Researcher: The site on CcmA, a cell shape determination protein from Spirochaetales, combines an extended N-terminal strand with a patch where hydrophobic and charged side chains mingle. How does a nanobody satisfy both?

The target sequence: MYEIKDSKPFDTDEEDFDTVMASDISFTGNIRFSKPFMIKGKMNGTIEASSDLLIDTNAEVNADISTERVLVRGKVVGNIKGKKLVYVASTGSVIGDISSAQVVLEPGSVFSGKCSMSGM

The starting nanobody: QVQLQESGGGLVQAGGSLRLSCAASGRTFFIITMGWFRKAPGKEREFVAAINTISGTTYYADSVKGRFAFSRDNAKNTVYLQMNSLKPEDTAVYYCVATELYYRDVSPEENYDYWGQGTQVTVSS

A model of the two together, with the target as the first chain:
């Protein structure tokens, strides 16, 4: 039906995010947001959101995460509940449980834990 | 929430080239796949090409492989379809498409949530 080829992924555009936590930031606590949020630094604690989250390639997140959709390019230790989507890119690492309507684990990704996918 | 605008269509001689562009606006962060479909008169809409924006994987219908290619733009919200060695059979309205969900098979048109208005490509013999 069709040919499949590899190409370069799109670069992340920080202008798509309402908040960007810079790579030199280390935060401990509870973060709550309702607009797209990018983490490039270190986060410890909990993340609660009604929007989208990007965990960038060099980010280190030790947190329980509850959000709409999350793209994991960096490291997560903790449980992830992504209502609509949890996408673990080839550079991404998740140690903990994932619960989502859809979970994507790219070749090269690391996942260790339980994966639960409920309903569409 | 996401709007797609095609451009670059037109009239070209067989063997010629065109480059289609599709600009995405709105909340574009979590578009998983962008692509192109085409509709020729009297034919069903058919898959042409797609790209997974996260992984960079590209997909081409057999009818266009080796002739059509995605090209990248420095502006990240725009994809291009370079169409070379055009044939009269490539005459169609080309639609840019996008989805915010992952599908292993990129060819079903029902997988795409967003559709552009279409741009006419006409290849004369």
């Amino acid at each position: 039906m069709y040919e499949i080829k590899d190409s370069k992924p799109f670069d992340t555009d920080e202008e798509d995010f309402d908040t960007v936590m810079a790579s030199d930031i280390s935060f401990t606590g509870n973060i709550r947001f309702s607009k797209p949020f990018m983490i490039k630094g270190k986060m410890n604690g909990t993340i609660e959101a009604s929007s989208d989250l990007l965990i960038d390639t060099n980010a280190e997140v030790n947190a329980d995460i509850s959000t709409e959709r999350v793209l994991v390019r960096g490291k997560v230790v903790g449980n992830i509940k992504g209502k609509k989507l949890v996408y673990v890119a080839s550079t991404g690492s998740v140690i903990g449980d994932i619960s989502s309507a859809q979970v994507v684990l790219e070749p090269g990704s690391v996942f260790s834990g339980k994966c639960s996918m409920s309903g569409m | 929430q996401v709007q797609l605008q095609e451009s670059g269509g037109g009239l070209v001689q067989a063997g010629g080239s065109l480059r289609l562009s599709c600009a995405a606006s709105g909340r574009t962060f979590f578009i998983i796949t962008m692509g192109w479909f085409r509709k020729a008169p009297g034919k069903e809409r058919e898959f042409v090409a797609a790209i997974n924006t996260i992984s960079g994987t590209t997909y081409y219908a057999d009818s266009v492989k080796g002739r059509f290619a995605f090209s990248r733009d420095n502006a990240k919200n725009t994809v291009y379809l370079q169409m070379n060695s055009l044939k009269p059979e490539d005459t169609a309205v080309y639609y840019c498409v996008a989805t915010e969900l992952y599908y292993r098979d990129v060819s079903p048109e029902e997988n795409y949530d967003y559709w552009g208005q279409g741009t006419q490509v006409t290849v004369s013999s």

Modeller: Its CDR2 pairs with the strand, CDR1 covers the patch, and CDR3 touches both. Every structure and binding effect here is computed, not measured. Numbering is sequential along each chain, not by an antibody scheme, and each mutant is built on and compared with the best design so far.

Researcher: R27M in CDR1 with T57H in CDR2: keep or toss?

Modeller: Either; predicted binding is about unchanged, so the starting design stays. Met27 loses the arginine's contact with target Pro36, while His57 hydrogen-bonds to target Asp6, which threonine only grazes. These may cancel out.

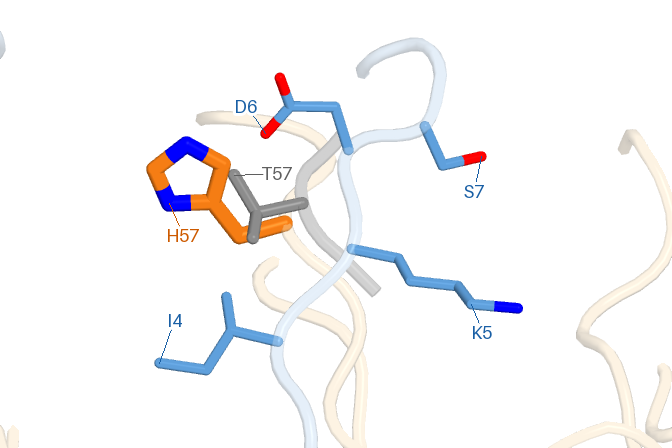
T57H beside target Ile4 to Ser7, with the old side chain gray, the new one orange and the target blue. Dashes in these pictures mark polar contacts in a single prediction; the text counts only contacts that most of the models share.

Researcher: Is T57K beneficial?

Modeller: No, it is predicted to be very detrimental. Lysine looks like a natural partner for target Asp6, yet the mutant has no reliable docked arrangement, leaving no contacts to explain why.

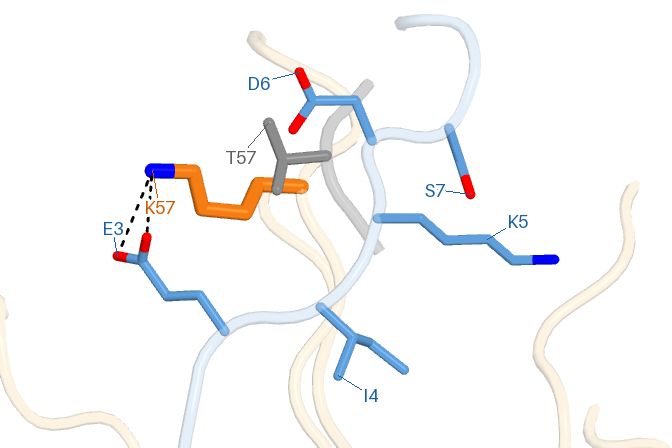
T57K with target Glu3 to Ser7.

Researcher: R27W with T53W in CDR2: stronger or weaker?

Modeller: Weaker, by prediction. Trp27 leaves target Pro36. Trp53 still lies against target Phe10 but loses threonine's backbone hydrogen bond to it, and binder Val79 loses that ring too. Crowding is plausible, though either mutation could be responsible.

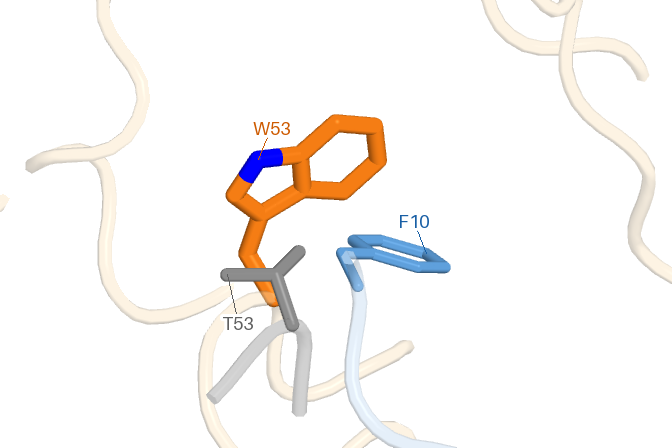
T53W with target Phe10.

Researcher: Does T57K with T58E bind less well?

Modeller: No, it is predicted to bind better, and both mutations are carried forward. Lys57 rests on target Ile4 and forms a salt bridge with Asp6. Glu58 keeps the backbone pairing with target Lys5, trading threonine's additional hydrogen bond there for one to Ser7. Since lysine alone fares badly, its value seems to depend on its neighbour.

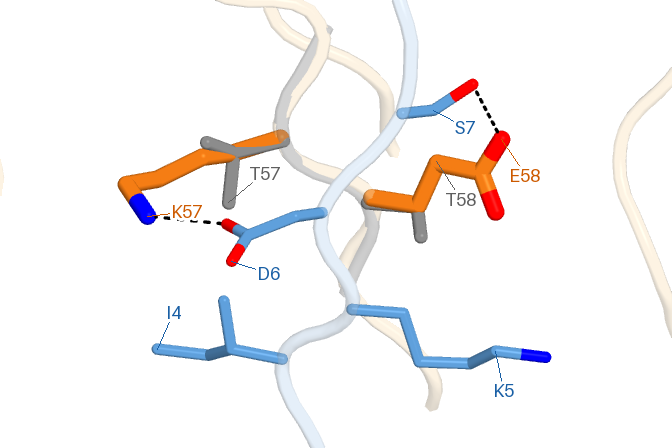
T57K and T58E with target Ile4 to Ser7.

Researcher: F29K in CDR1: keep or toss?

Modeller: Toss; predicted binding worsens sharply. Phe29 covers target Asp16, Phe17, Asp52 and Leu54. Lysine gives up the last two, reaching Pro36 and the Asp16 backbone instead. A long, charged side chain may suit this partly hydrophobic spot poorly, despite the nearby acids.

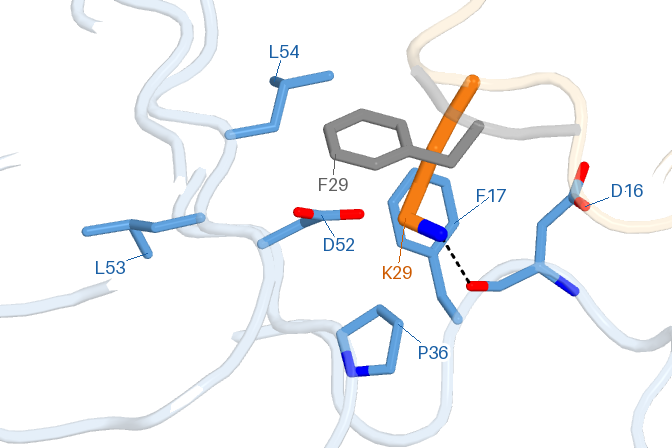
F29K with target Asp16, Phe17, Pro36 and Asp52 to Leu54.

Researcher: Does T53P with S107T in CDR3 help?

Modeller: No, the pair is predicted to hurt. Pro53 retains the contacts with target Phe10, and Thr107 stays against target Tyr2. However, binder Phe47 and Asp105 both lose Tyr2, suggesting a looser hold on the strand's tip.

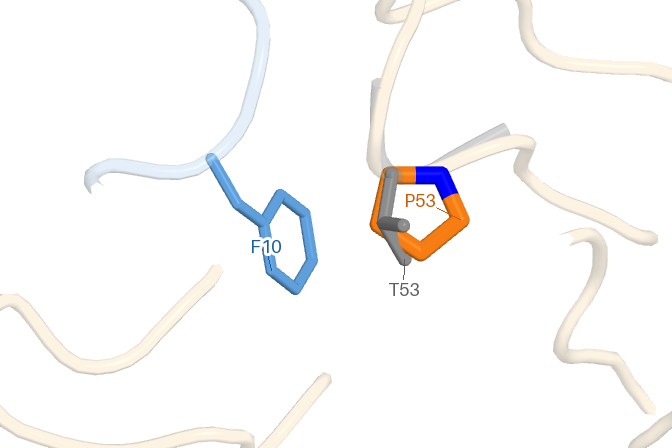
T53P with target Phe10.

Researcher: S55H in CDR2: stronger or weaker?

Modeller: Weaker, as modelled. Serine hardly meets the target. Histidine reaches target Glu106, but binder Asn52 loses its hydrogen bond to target Tyr87, and binder Arg27 its salt bridge to target Asp18. The larger ring may displace the loop.

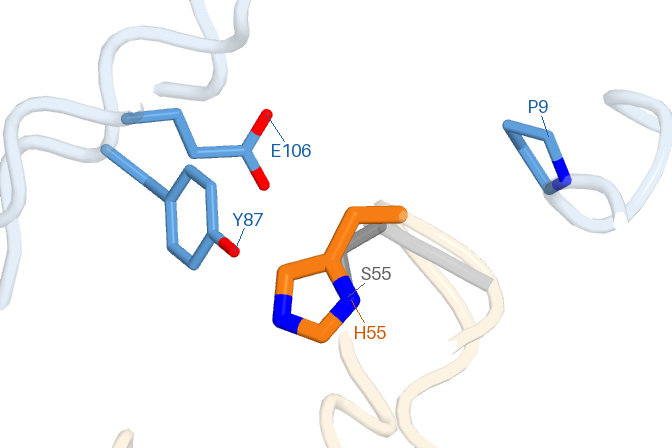
S55H with target Pro9, Tyr87 and Glu106.

Researcher: Does F30E in CDR1 with E58W bind less well?

Modeller: Yes, far less well in the prediction, with no dependable binding geometry. Phe30 normally sits among target Asp52, Arg69, Val70, Leu71 and Leu85, where burying a carboxylate would probably be costly. But Glu58's side-chain bond to target Ser7 is removed too, so the cause is unresolved.

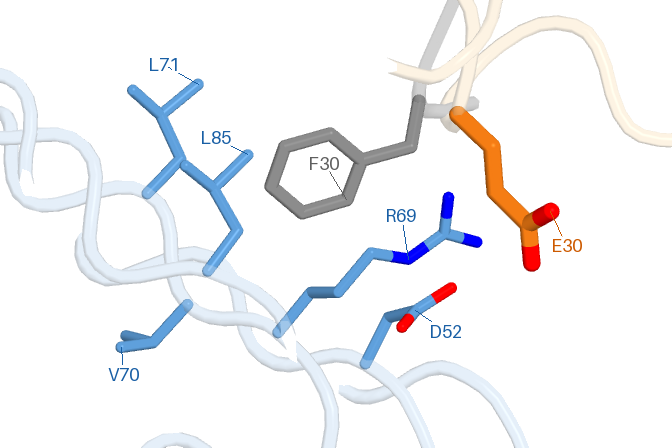
F30E, laid onto the earlier design's pose, with target Asp52, Arg69, Val70, Leu71 and Leu85.

Researcher: E100L in CDR3: keep or toss?

Modeller: Keep; predicted binding improves, making this the best design so far. The glutamate's salt bridge with target Arg69 gives way to a hydrogen bond from the Leu100 backbone. Perhaps the ion pair does not repay the cost of shedding water, whereas leucine can lie along arginine's hydrocarbon stem.

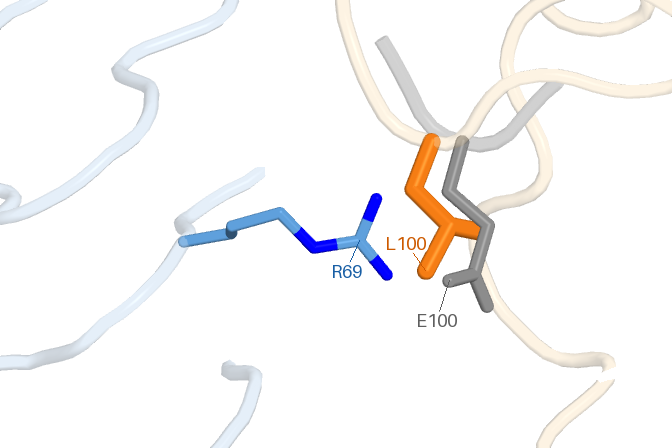
E100L with target Arg69.

Researcher: Is I31L in CDR1 with R104D in CDR3 beneficial?

Modeller: Yes, in the prediction, and both are carried forward. Neither residue at 31 makes lasting target contact, and both at 104 only brush target Tyr2. The contacts do not explain the gain.

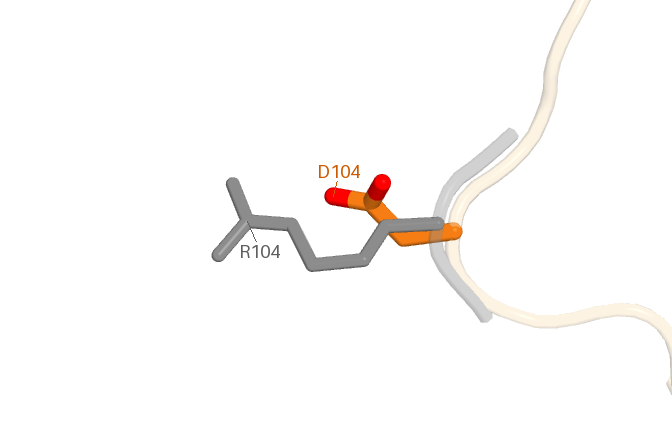
R104D, with no target residue close enough to draw.

Researcher: I51M in CDR2 with D105A in CDR3: stronger or weaker?

Modeller: Much weaker, by prediction, with no trustworthy placement on the target. Ile51 normally presses against target Phe10, and Asp105 hydrogen-bonds to target Tyr2. Methionine is more flexible and alanine cannot make that side-chain bond, so two anchors may be disturbed at once.

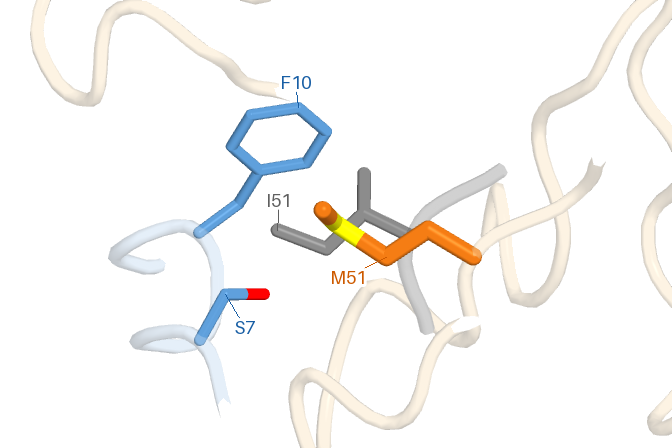
I51M with target Ser7 and Phe10.

Researcher: Does D104E bind less well?

Modeller: No, about as well in the model, so Asp104 stays. Both acids merely skim target Tyr2, and the extra methylene apparently finds nothing to do.

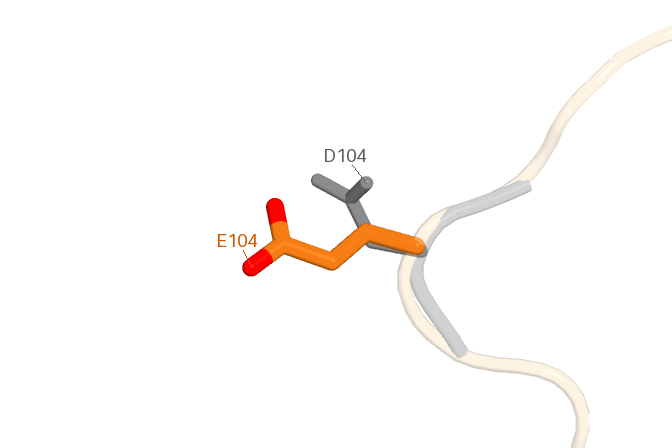
D104E, with no target residue within drawing range.

Researcher: I32S in CDR1 with Y59L in CDR2: keep or toss?

Modeller: Toss; predicted binding falls steeply. Ser32 largely loses isoleucine's packing against target Leu85 and Tyr87. Leu59 still meets target Tyr2 and Ile4, but binder Val106 loses its backbone hydrogen bond to Tyr2. Reduced hydrophobic cover is a likely cause, though neither mutation is isolated.

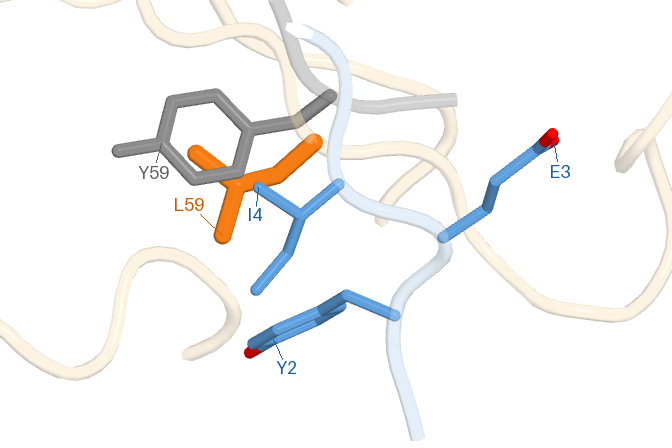
Y59L with target Tyr2, Glu3 and Ile4.

Researcher: Is I54F in CDR2 an advantage?

Modeller: No, a predicted disadvantage. Both side chains touch target Leu71 and Tyr87, but with phenylalanine, binder Phe30 and Leu100 lose their backbone hydrogen bonds to target Arg69. The ring may shift the binder, and Phe29's added contacts evidently do not compensate.

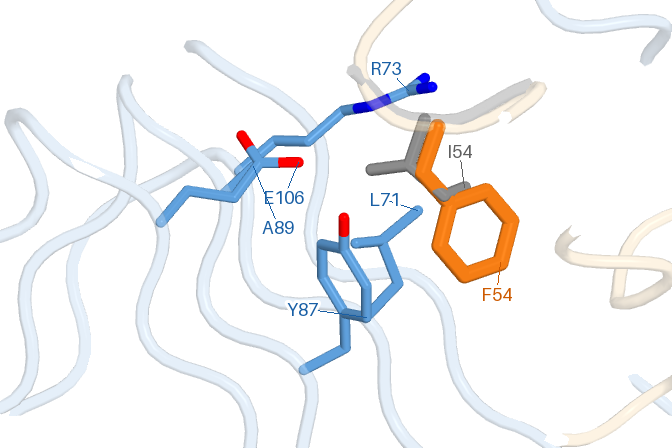
I54F with target Leu71, Arg73, Tyr87, Ala89 and Glu106.

Researcher: F29S with S55T: stronger or weaker?

Modeller: Neither; predicted binding is about equal, and the pair is not adopted. Phe29 by now lies against target Asp52 and Arg69. Serine instead hydrogen-bonds to Asp52 and the Asp16 backbone, perhaps making up for the ring. Thr55 reaches target Glu106, while binder Asn52 loses its bond to target Tyr87.

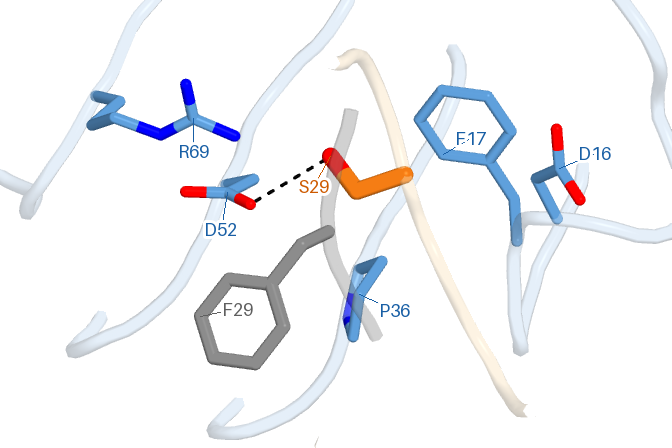
F29S with target Asp16, Phe17, Pro36, Asp52 and Arg69.

Researcher: Does T33D in CDR1 with K57T bind less well?

Modeller: No, it is expected to bind about as well, so nothing is replaced. Position 33 has no persistent target contact either way. Thr57 gives up target Ile4 and the Asp6 salt bridge, suggesting that these are dispensable with Glu58 present, unless Asp33 compensates.

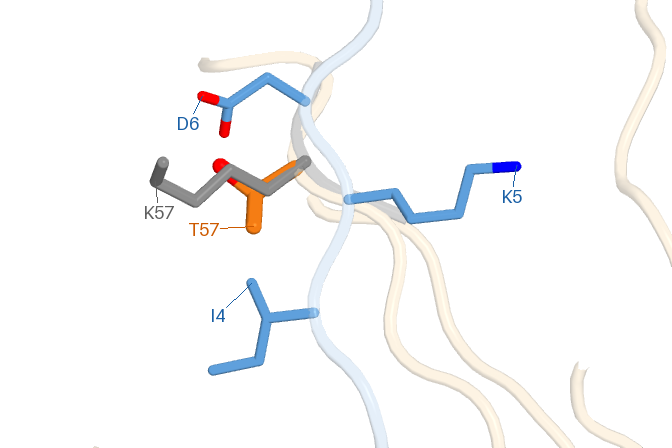
K57T with target Ile4, Lys5 and Asp6.

Researcher: T53W with D104Y: keep or toss?

Modeller: Toss; predicted binding worsens. Trp53 keeps both the packing and the backbone bond with target Phe10 this time, and Tyr104, like aspartate, scarcely reaches target Tyr2. The contacts offer no explanation.

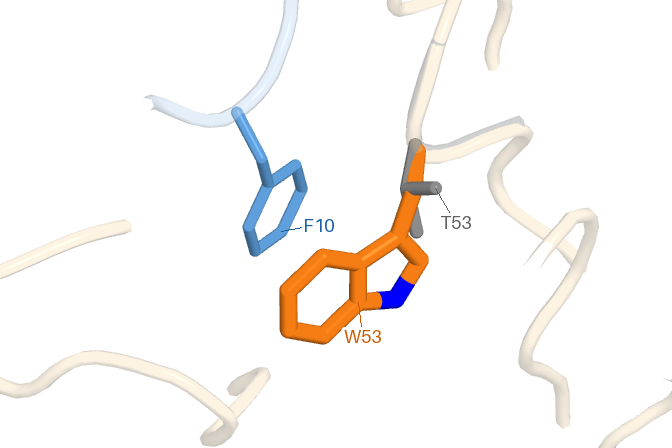
T53W against target Phe10.

Researcher: Which design comes out best overall?

Modeller: The one carrying I31L, T57K, T58E, E100L and R104D. It is predicted to bind far better than the start, with a confidently modelled interface.

Its sequence: QVQLQESGGGLVQAGGSLRLSCAASGRTFFLITMGWFRKAPGKEREFVAAINTISGKEYYADSVKGRFAFSRDNAKNTVYLQMNSLKPEDTAVYYCVATLLYYDDVSPEENYDYWGQGTQVTVSS

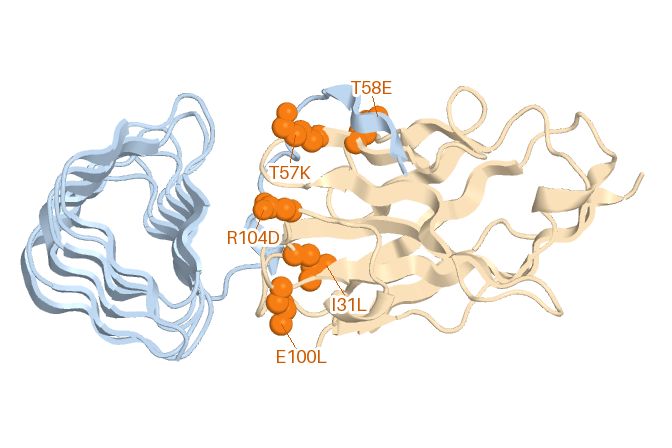
The final complex, target pale blue and binder pale orange, with side chains that differ from the start as orange spheres.

Researcher: What does this target want from a binder?

Modeller: The predictions favor backbone pairing along the target's N-terminal stretch, through binder positions 53, 56, 58, 60 and 62, with Glu58 also bonding to target Ser7. Target Tyr2 is held by binder Phe47, Tyr59 and residues 105 to 107, and target Phe10 by Ile51, Thr53 and Val79. The patch around target Leu71, Leu85 and Tyr87 suits hydrophobic side chains: Phe30, Ile32 and Ile54. Beside target Arg69, leucine at 100 is favored over glutamate. Leu31 and Asp104 help as a pair, for unclear reasons.

The predictions disfavor lysine at 29, lysine at 57 without Glu58, and bulky rings at 54 and 55. Tryptophan or proline at 53 also looks unpromising, as do replacements at 30, 32, 51, 59 and 105, but that evidence comes only from paired mutations.